# Interface substitutions in an antibody Fv against ferrous iron transport protein A

The target is ferrous iron transport protein A from Synergistota, possibly a single domain of it.

Target sequence: MATMLCSLTDGQTAKIVELPQGMSGRRLEALGLRPGKVVTKVSGMPFCGPITVILDGRQIAIGHGICRKVAVEPLAGRKAP

Starting Fv: VH: QVQLQESGPGLVKPSETLSLTCTVSGFSDTDAAFHWVRQAPGKGLEWLGVIDLDGWTRYNTPFTSRLTISVDTSKNQFSLKLSSVTAADTAVYYCARDDPTYLDHWGQGTLVTVSS VL: EIVLTQSPDFQSVTPKEKVTITCRASQSVNKLFHWYQQKPDQSPKLLIKHVSTLHSGIPSRFSGSGSGTDFTLTINSLEAEDAATYYCQQIFFYPLTFGQGTKLEIK

Backbone model:
Amino acid sequence: MATMLCSLTDGQTAKIVELPQGMSGRRLEALGLRPGKVVTKVSGMPFCGPITVILDGRQIAIGHGICRKVAVEPLAGRKAP
Amino acid sequence: QVQLQESGPGLVKPSETLSLTCTVSGFSDTDAAFHWVRQAPGKGLEWLGVIDLDGWTRYNTPFTSRLTISVDTSKNQFSLKLSSVTAADTAVYYCARDDPTYLDHWGQGTLVTVSS
Amino acid sequence: EIVLTQSPDFQSVTPKEKVTITCRASQSVNKLFHWYQQKPDQSPKLLIKHVSTLHSGIPSRFSGSGSGTDFTLTINSLEAEDAATYYCQQIFFYPLTFGQGTKLEIK
């Protein structure tokens, strides 16, 4: 069902389900992340390390301590930007 | 090197609140998360919850109404409070650090006995 | 909640034999799956992380394998000091869950 954003593999697309409370969530919202948005993982350190995603055609870097707190639902297919 | 040490009373009366502290030394990573895990005598490991330095928490489902995990970054301490304890809460309580998804640093554990 | 079911619960083994412990997850946990060793009166110790990667300092006689829902810990030539209880763990979904444990004893 839902997993951590940092658990995605390269090229995998997912829909954001839930952001963390507090300042971490507010920072993510400032970058344009919110429930319902679709992100694609571009790169990252393996096994829930820091990652880079594409959101609305922009690359966004998300650190380990934050990406582990973002709940996502992986999508079956990948959508090209 | 990260080292963890649990502390708190070894005996707690039924219906009271169990309080434990985990003191972390050698710590320099601001993105770390810390877990509480317990083990009843002769039983397996049971995850209780996690906290990070921003105060983000997750609790195991049976404990959501009784468990509070908190952090005091000025003292490098994480605390556990479990209210309304019964004999079923008798266990060795461990704190552990993840890195980033596996628990590679564990405290020595502290036995808490719930008894009249 | 993800249930991890280990097999066997208990095994009495002879030194130098190969030992296999299995763990089945109630649904896929990707590679966020680990093995721990706990000797009597000690804290758990990480053995194998991410299914198959040996943690630093762990002897090469230990190995892990599996994918999806079915995972295996293997001890290729058992030593006496390997007598312990072994736990599998997943962290793919909260809450984190452990298997019920597999106790190995020396004959």

The site comprises the target's N-terminal segment (M1 to T9), the stretch from E18 to S24, a loop bearing F47 and C48, and the helical residues H64, G65, R68 and K69. Numbering is sequential along each chain and follows no antibody scheme. All structures and binding effects are computed rather than measured, and may be mistaken. Each variant is compared with the baseline, the best design so far.

## CDR-H2 and the loops facing the target's N-terminus

For heavy-chain W56D with light-chain F92Q, the predicted outcome is a loss of affinity. In the baseline, W56 (CDR-H2) rests against target P20 and K69, and F92 (CDR-L3) against target T3 and S7. The variant cannot be placed reliably, so lost aromatic packing is only a likely explanation.

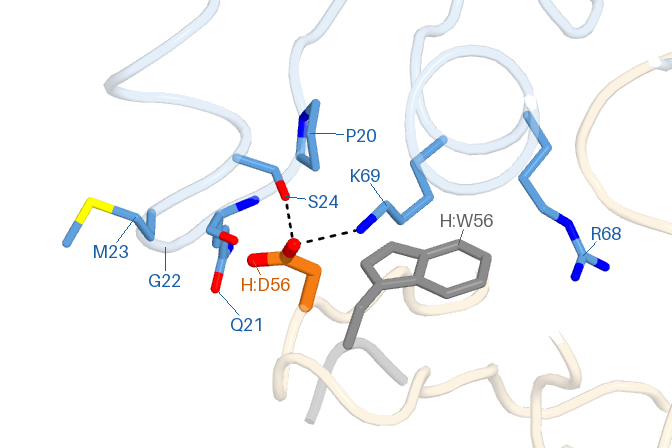
Heavy-chain W56D, with the old side chain gray, the new one orange, and target residues including P20 and K69 blue. Here and below, any dashes link polar atoms that lie close in one sampled model; the discussion ignores those that don't recur across predictions.

The expected outcome of heavy-chain D31G with light-chain F93L is weaker binding. D31 (CDR-H1) only grazes target H64 and G65, whereas F93 (CDR-L3) covers target M1, A2 and T3. No dependable binding geometry emerges, and the two effects cannot be separated.

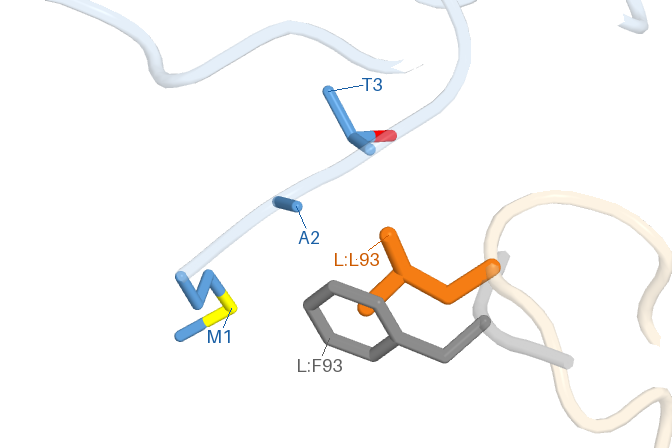
Light-chain F93L beside target M1, A2 and T3.

When light-chain L32N is modeled, the complex is stabilized. The CDR-L1 leucine makes marginal contact with target M4, S7 and C48, while asparagine hydrogen-bonds to S7, suggesting that an amide better suits this polar neighbor. Heavy-chain P100 also gains a backbone hydrogen bond to target R68. L32N enters the baseline.

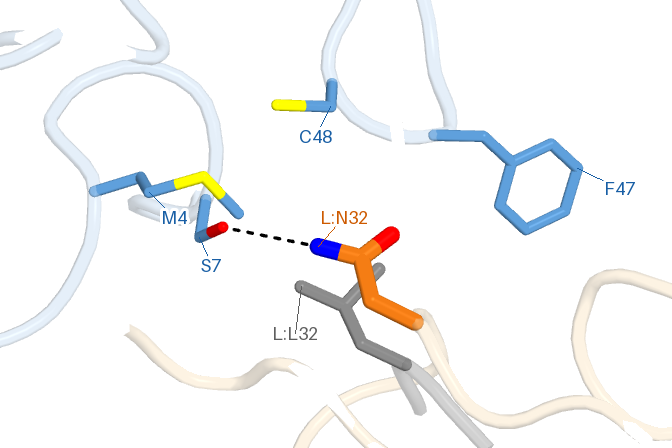
Light-chain L32N among target M4, S7, F47 and C48.

Predicted binding by the heavy-chain A32E/W56Y/T57Q variant trails that of the baseline. Tyrosine preserves the packing against target P20 and K69, Q57 adds a backbone hydrogen bond to target Q21, and E32, like alanine, scarcely reaches target R68. These contacts do not explain the decline.

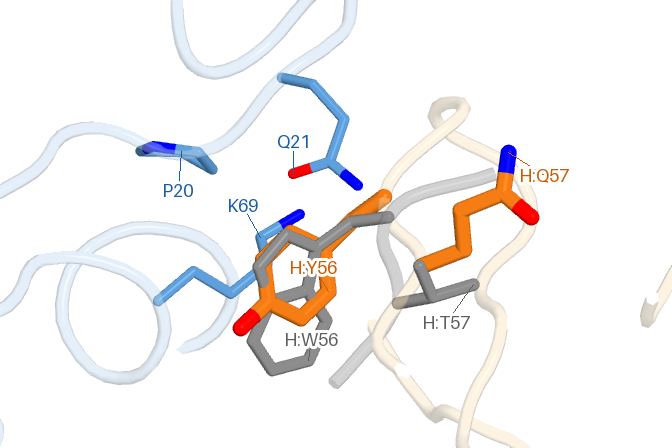
Heavy-chain W56Y/T57Q near target P20, Q21 and K69.

For heavy-chain W56E with light-chain F92T, the prediction is a large loss of affinity. Both rings again give way to smaller, polar side chains, and the Fv has no reliable placement. Packing around target P20, K69, M1 and T3 is probably forfeited, although the share of each position is unknown.

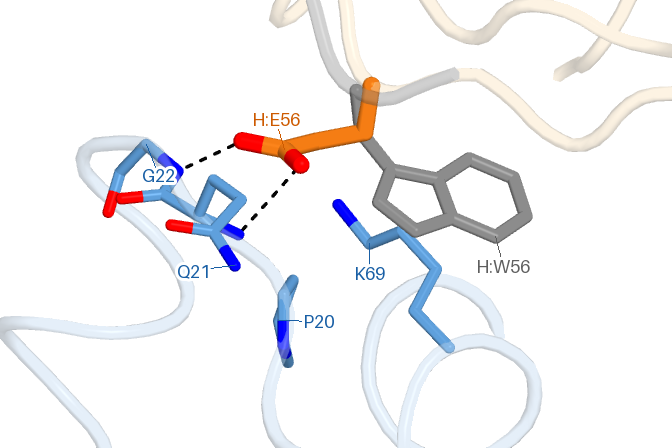
Heavy-chain W56E near target P20, Q21, G22 and K69.

The computed outcome of heavy-chain D54T with light-chain I91T/F93S is no real change in binding. T54 gives up a hydrogen bond to target S24 and a salt bridge to target K69, and both CDR-L3 positions loosen their contact with target M4. New packing elsewhere, including heavy-chain T101 against M4, may compensate. The baseline stands.

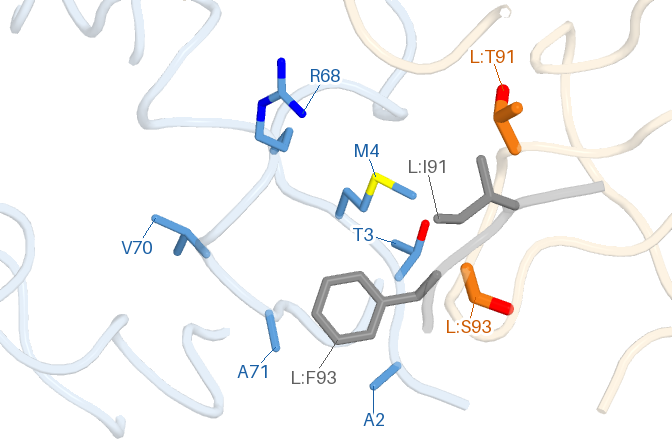
Light-chain I91T/F93S with target A2, T3, M4, R68 and A71.

When light-chain F92Y is modeled, the stability of the complex is essentially unaffected. Tyrosine keeps the packing against target T3 and the backbone hydrogen bonds to target T3 and M4, so either ring appears adequate. The substitution is not adopted here.

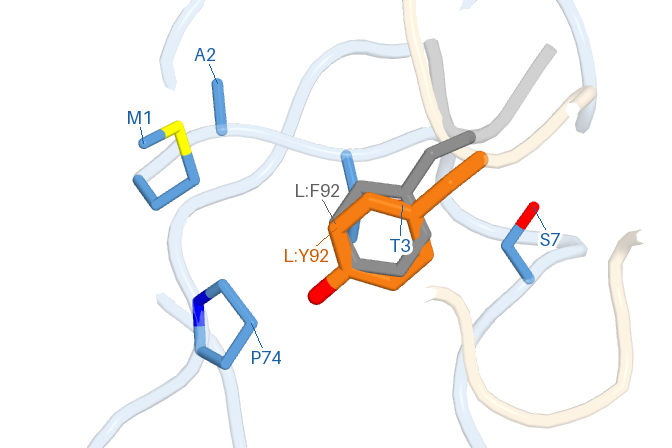
Light-chain F92Y beside target M1, T3, S7 and P74.

## CDR-H3, CDR-L3 and the target's basic helix

Predicted binding by heavy-chain D54E/Y102W with light-chain F92Y surpasses that of the baseline. In CDR-H3, W102 reaches target F47, whereas tyrosine has no persistent contact, and E54 retains the bonds to target S24 and K69. Since F92Y alone is neutral, the larger ring, the longer acid or both probably contribute. All three substitutions are carried forward.

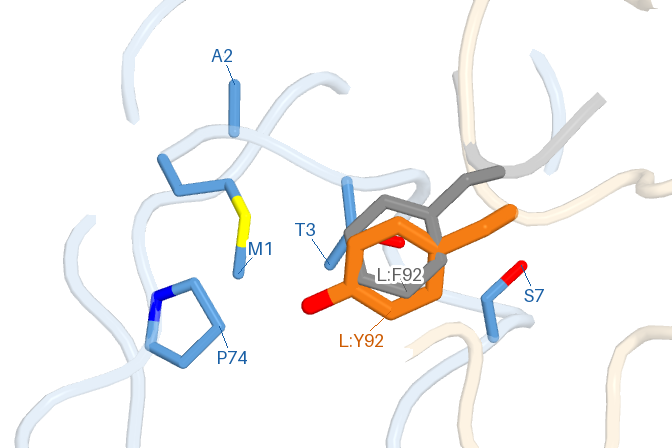
Light-chain F92Y in this variant, with target M1, A2, T3 and S7.

For heavy-chain D52K/W56E/D98Y, the predicted outcome is a large loss of affinity. In the baseline, D52 and D98 form salt bridges with target K69 and R68, respectively, and W56 lies against K69. The variant's placement is uncertain, but removing these partners and setting a lysine beside K69 plausibly spoils the match to the basic helix.

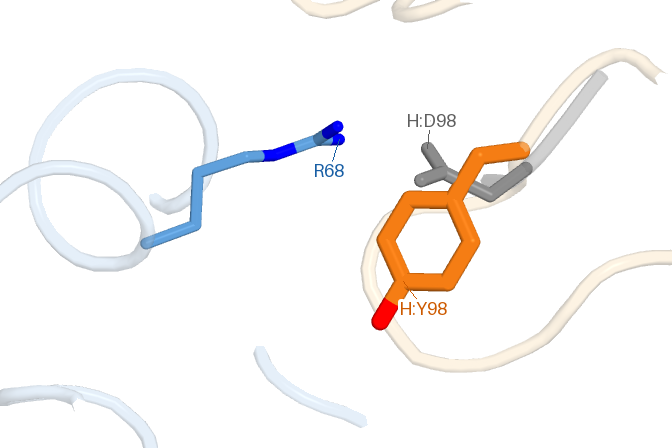
Heavy-chain D98Y, superimposed on the earlier design's pose, beside target R68.

The expected outcome of light-chain N30T/F93A is a gain in binding. T30 (CDR-L1) contacts target T9 as asparagine does, while A93 relinquishes most of the packing against target A2, T3, M4 and A71. Meanwhile, heavy-chain D98 and P100 gain hydrogen bonds to target H64, and heavy-chain W102 meets M4. Removing the ring may let CDR-H3 settle more favorably. Both substitutions join the baseline.

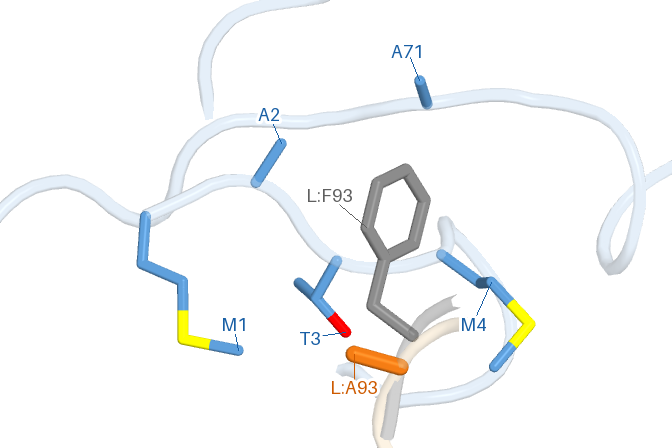
Light-chain F93A beside target A2, T3, M4 and A71.

When light-chain A93Y is modeled, the complex is destabilized. Tyrosine restores packing against target A2, T3 and M4, but heavy-chain D98 loses its hydrogen bond to target H64, and heavy-chain W102 leaves M4 and H64. This single substitution suggests that a ring here comes at the expense of more useful CDR-H3 contacts.

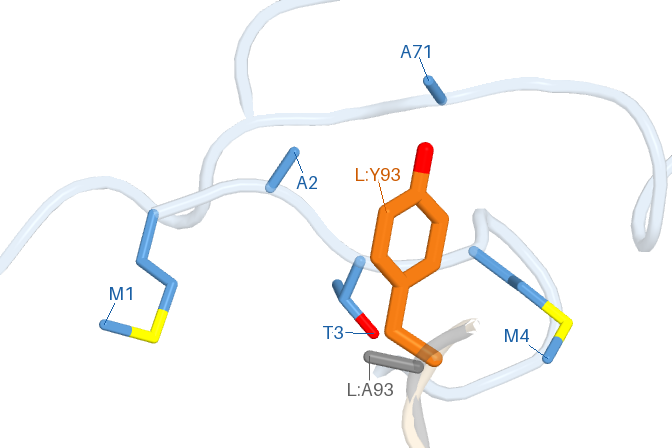
Light-chain A93Y beside target A2, T3, M4 and A71.

## The heavy-chain charged contacts and the surface around target M4

Predicted binding by heavy-chain D31Y/D52N with light-chain Q27Y falls far behind that of the baseline. Y31 loses the aspartate's packing against target G65 and its backbone hydrogen bond to target R68, and neutral N52 cannot keep the salt bridge to target K69. Y27 touches target M1 as glutamine does, making the heavy-chain pair the likelier cause.

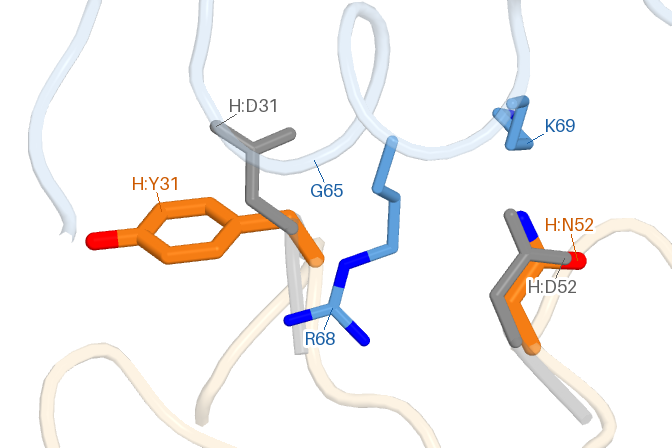
Heavy-chain D31Y/D52N facing target G65, R68 and K69.

For heavy-chain R58Y with light-chain I91Y, the prediction is reduced affinity. Y58 (CDR-H2) cannot replace the arginine's salt bridge to target E18. Y91 trades a backbone hydrogen bond to target S7 for packing against target M4, which heavy-chain W102 no longer contacts. Either the lost charge pair or crowding near M4 could be responsible.

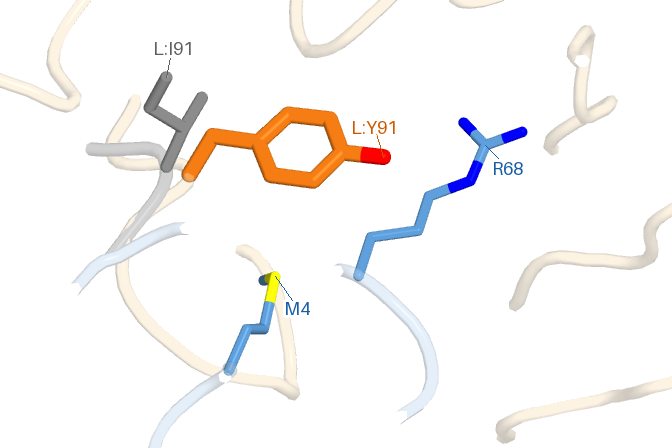
Light-chain I91Y near target M4 and R68.

The computed outcome of heavy-chain E54D is a loss of binding. Aspartate keeps the salt bridge to target K69 but loses the hydrogen bond to target S24. It makes both in the starting Fv, so glutamate's extra methylene may simply make the two partners easier to reach together.

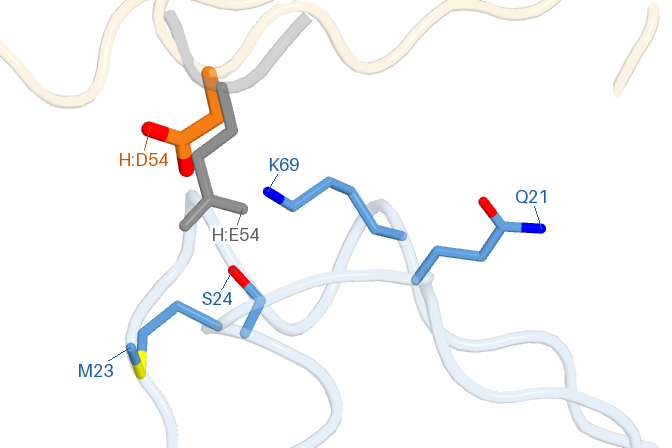
Heavy-chain E54D with target Q21, M23, S24 and K69.

When heavy-chain W102Y is modeled with light-chain I91A/A93S, the complex is destabilized. Tyrosine does not sustain the tryptophan's packing against target M4, H64 and R68, A91 loses the backbone hydrogen bond to target S7, and S93 remains peripheral. The result fits a role for the broad indole ring without isolating it.

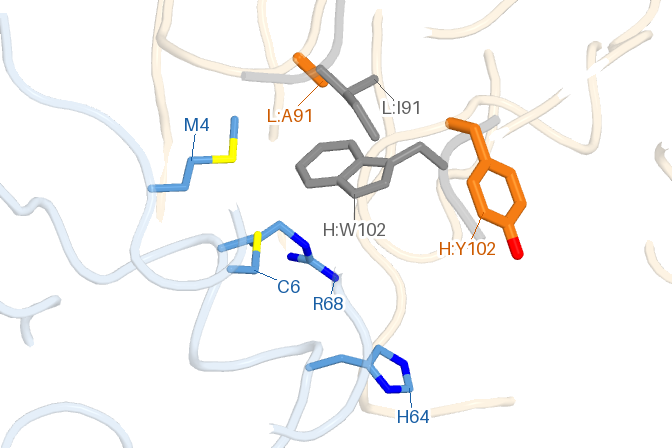
Heavy-chain W102Y and light-chain I91A with target M4, C6, H64 and R68.

## The interface as a whole

The highest-ranked design carries heavy-chain D54E/Y102W and light-chain N30T/L32N/F92Y/F93A. It is predicted to bind far better than the starting Fv, and its interface is modeled with confidence.

Final Fv: VH: QVQLQESGPGLVKPSETLSLTCTVSGFSDTDAAFHWVRQAPGKGLEWLGVIDLEGWTRYNTPFTSRLTISVDTSKNQFSLKLSSVTAADTAVYYCARDDPTWLDHWGQGTLVTVSS VL: EIVLTQSPDFQSVTPKEKVTITCRASQSVTKNFHWYQQKPDQSPKLLIKHVSTLHSGIPSRFSGSGSGTDFTLTINSLEAEDAATYYCQQIYAYPLTFGQGTKLEIK

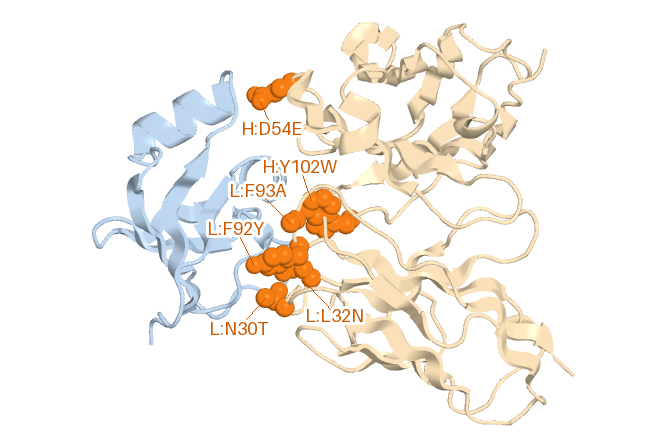
The whole final complex, with the target pale blue, the Fv pale orange, and side chains that differ from the start as orange spheres.

The predictions favor a heavy chain that complements the target's charges: D52 and E54 against K69, D98 against R68 and H64, and R58 against E18. At heavy-chain position 54, glutamate is preferred to aspartate. Broad aromatic side chains accompany these pairs, with heavy-chain W56 against target K69 and heavy-chain W102 against target M4, H64 and R68. Apart from position 54, this evidence comes from combined substitutions.

Along the target's N-terminal segment, the predictions favor a hydrogen-bonding asparagine at light-chain position 32, facing target S7, either phenylalanine or tyrosine at light-chain position 92, against target T3, and a small residue such as alanine at light-chain position 93. They disfavor variants that neutralize or reverse heavy-chain D52, strip the rings from heavy-chain position 56 and light-chain position 92 together, or add CDR-L3 bulk that gains local packing while CDR-H3 loses contact with target M4 and H64.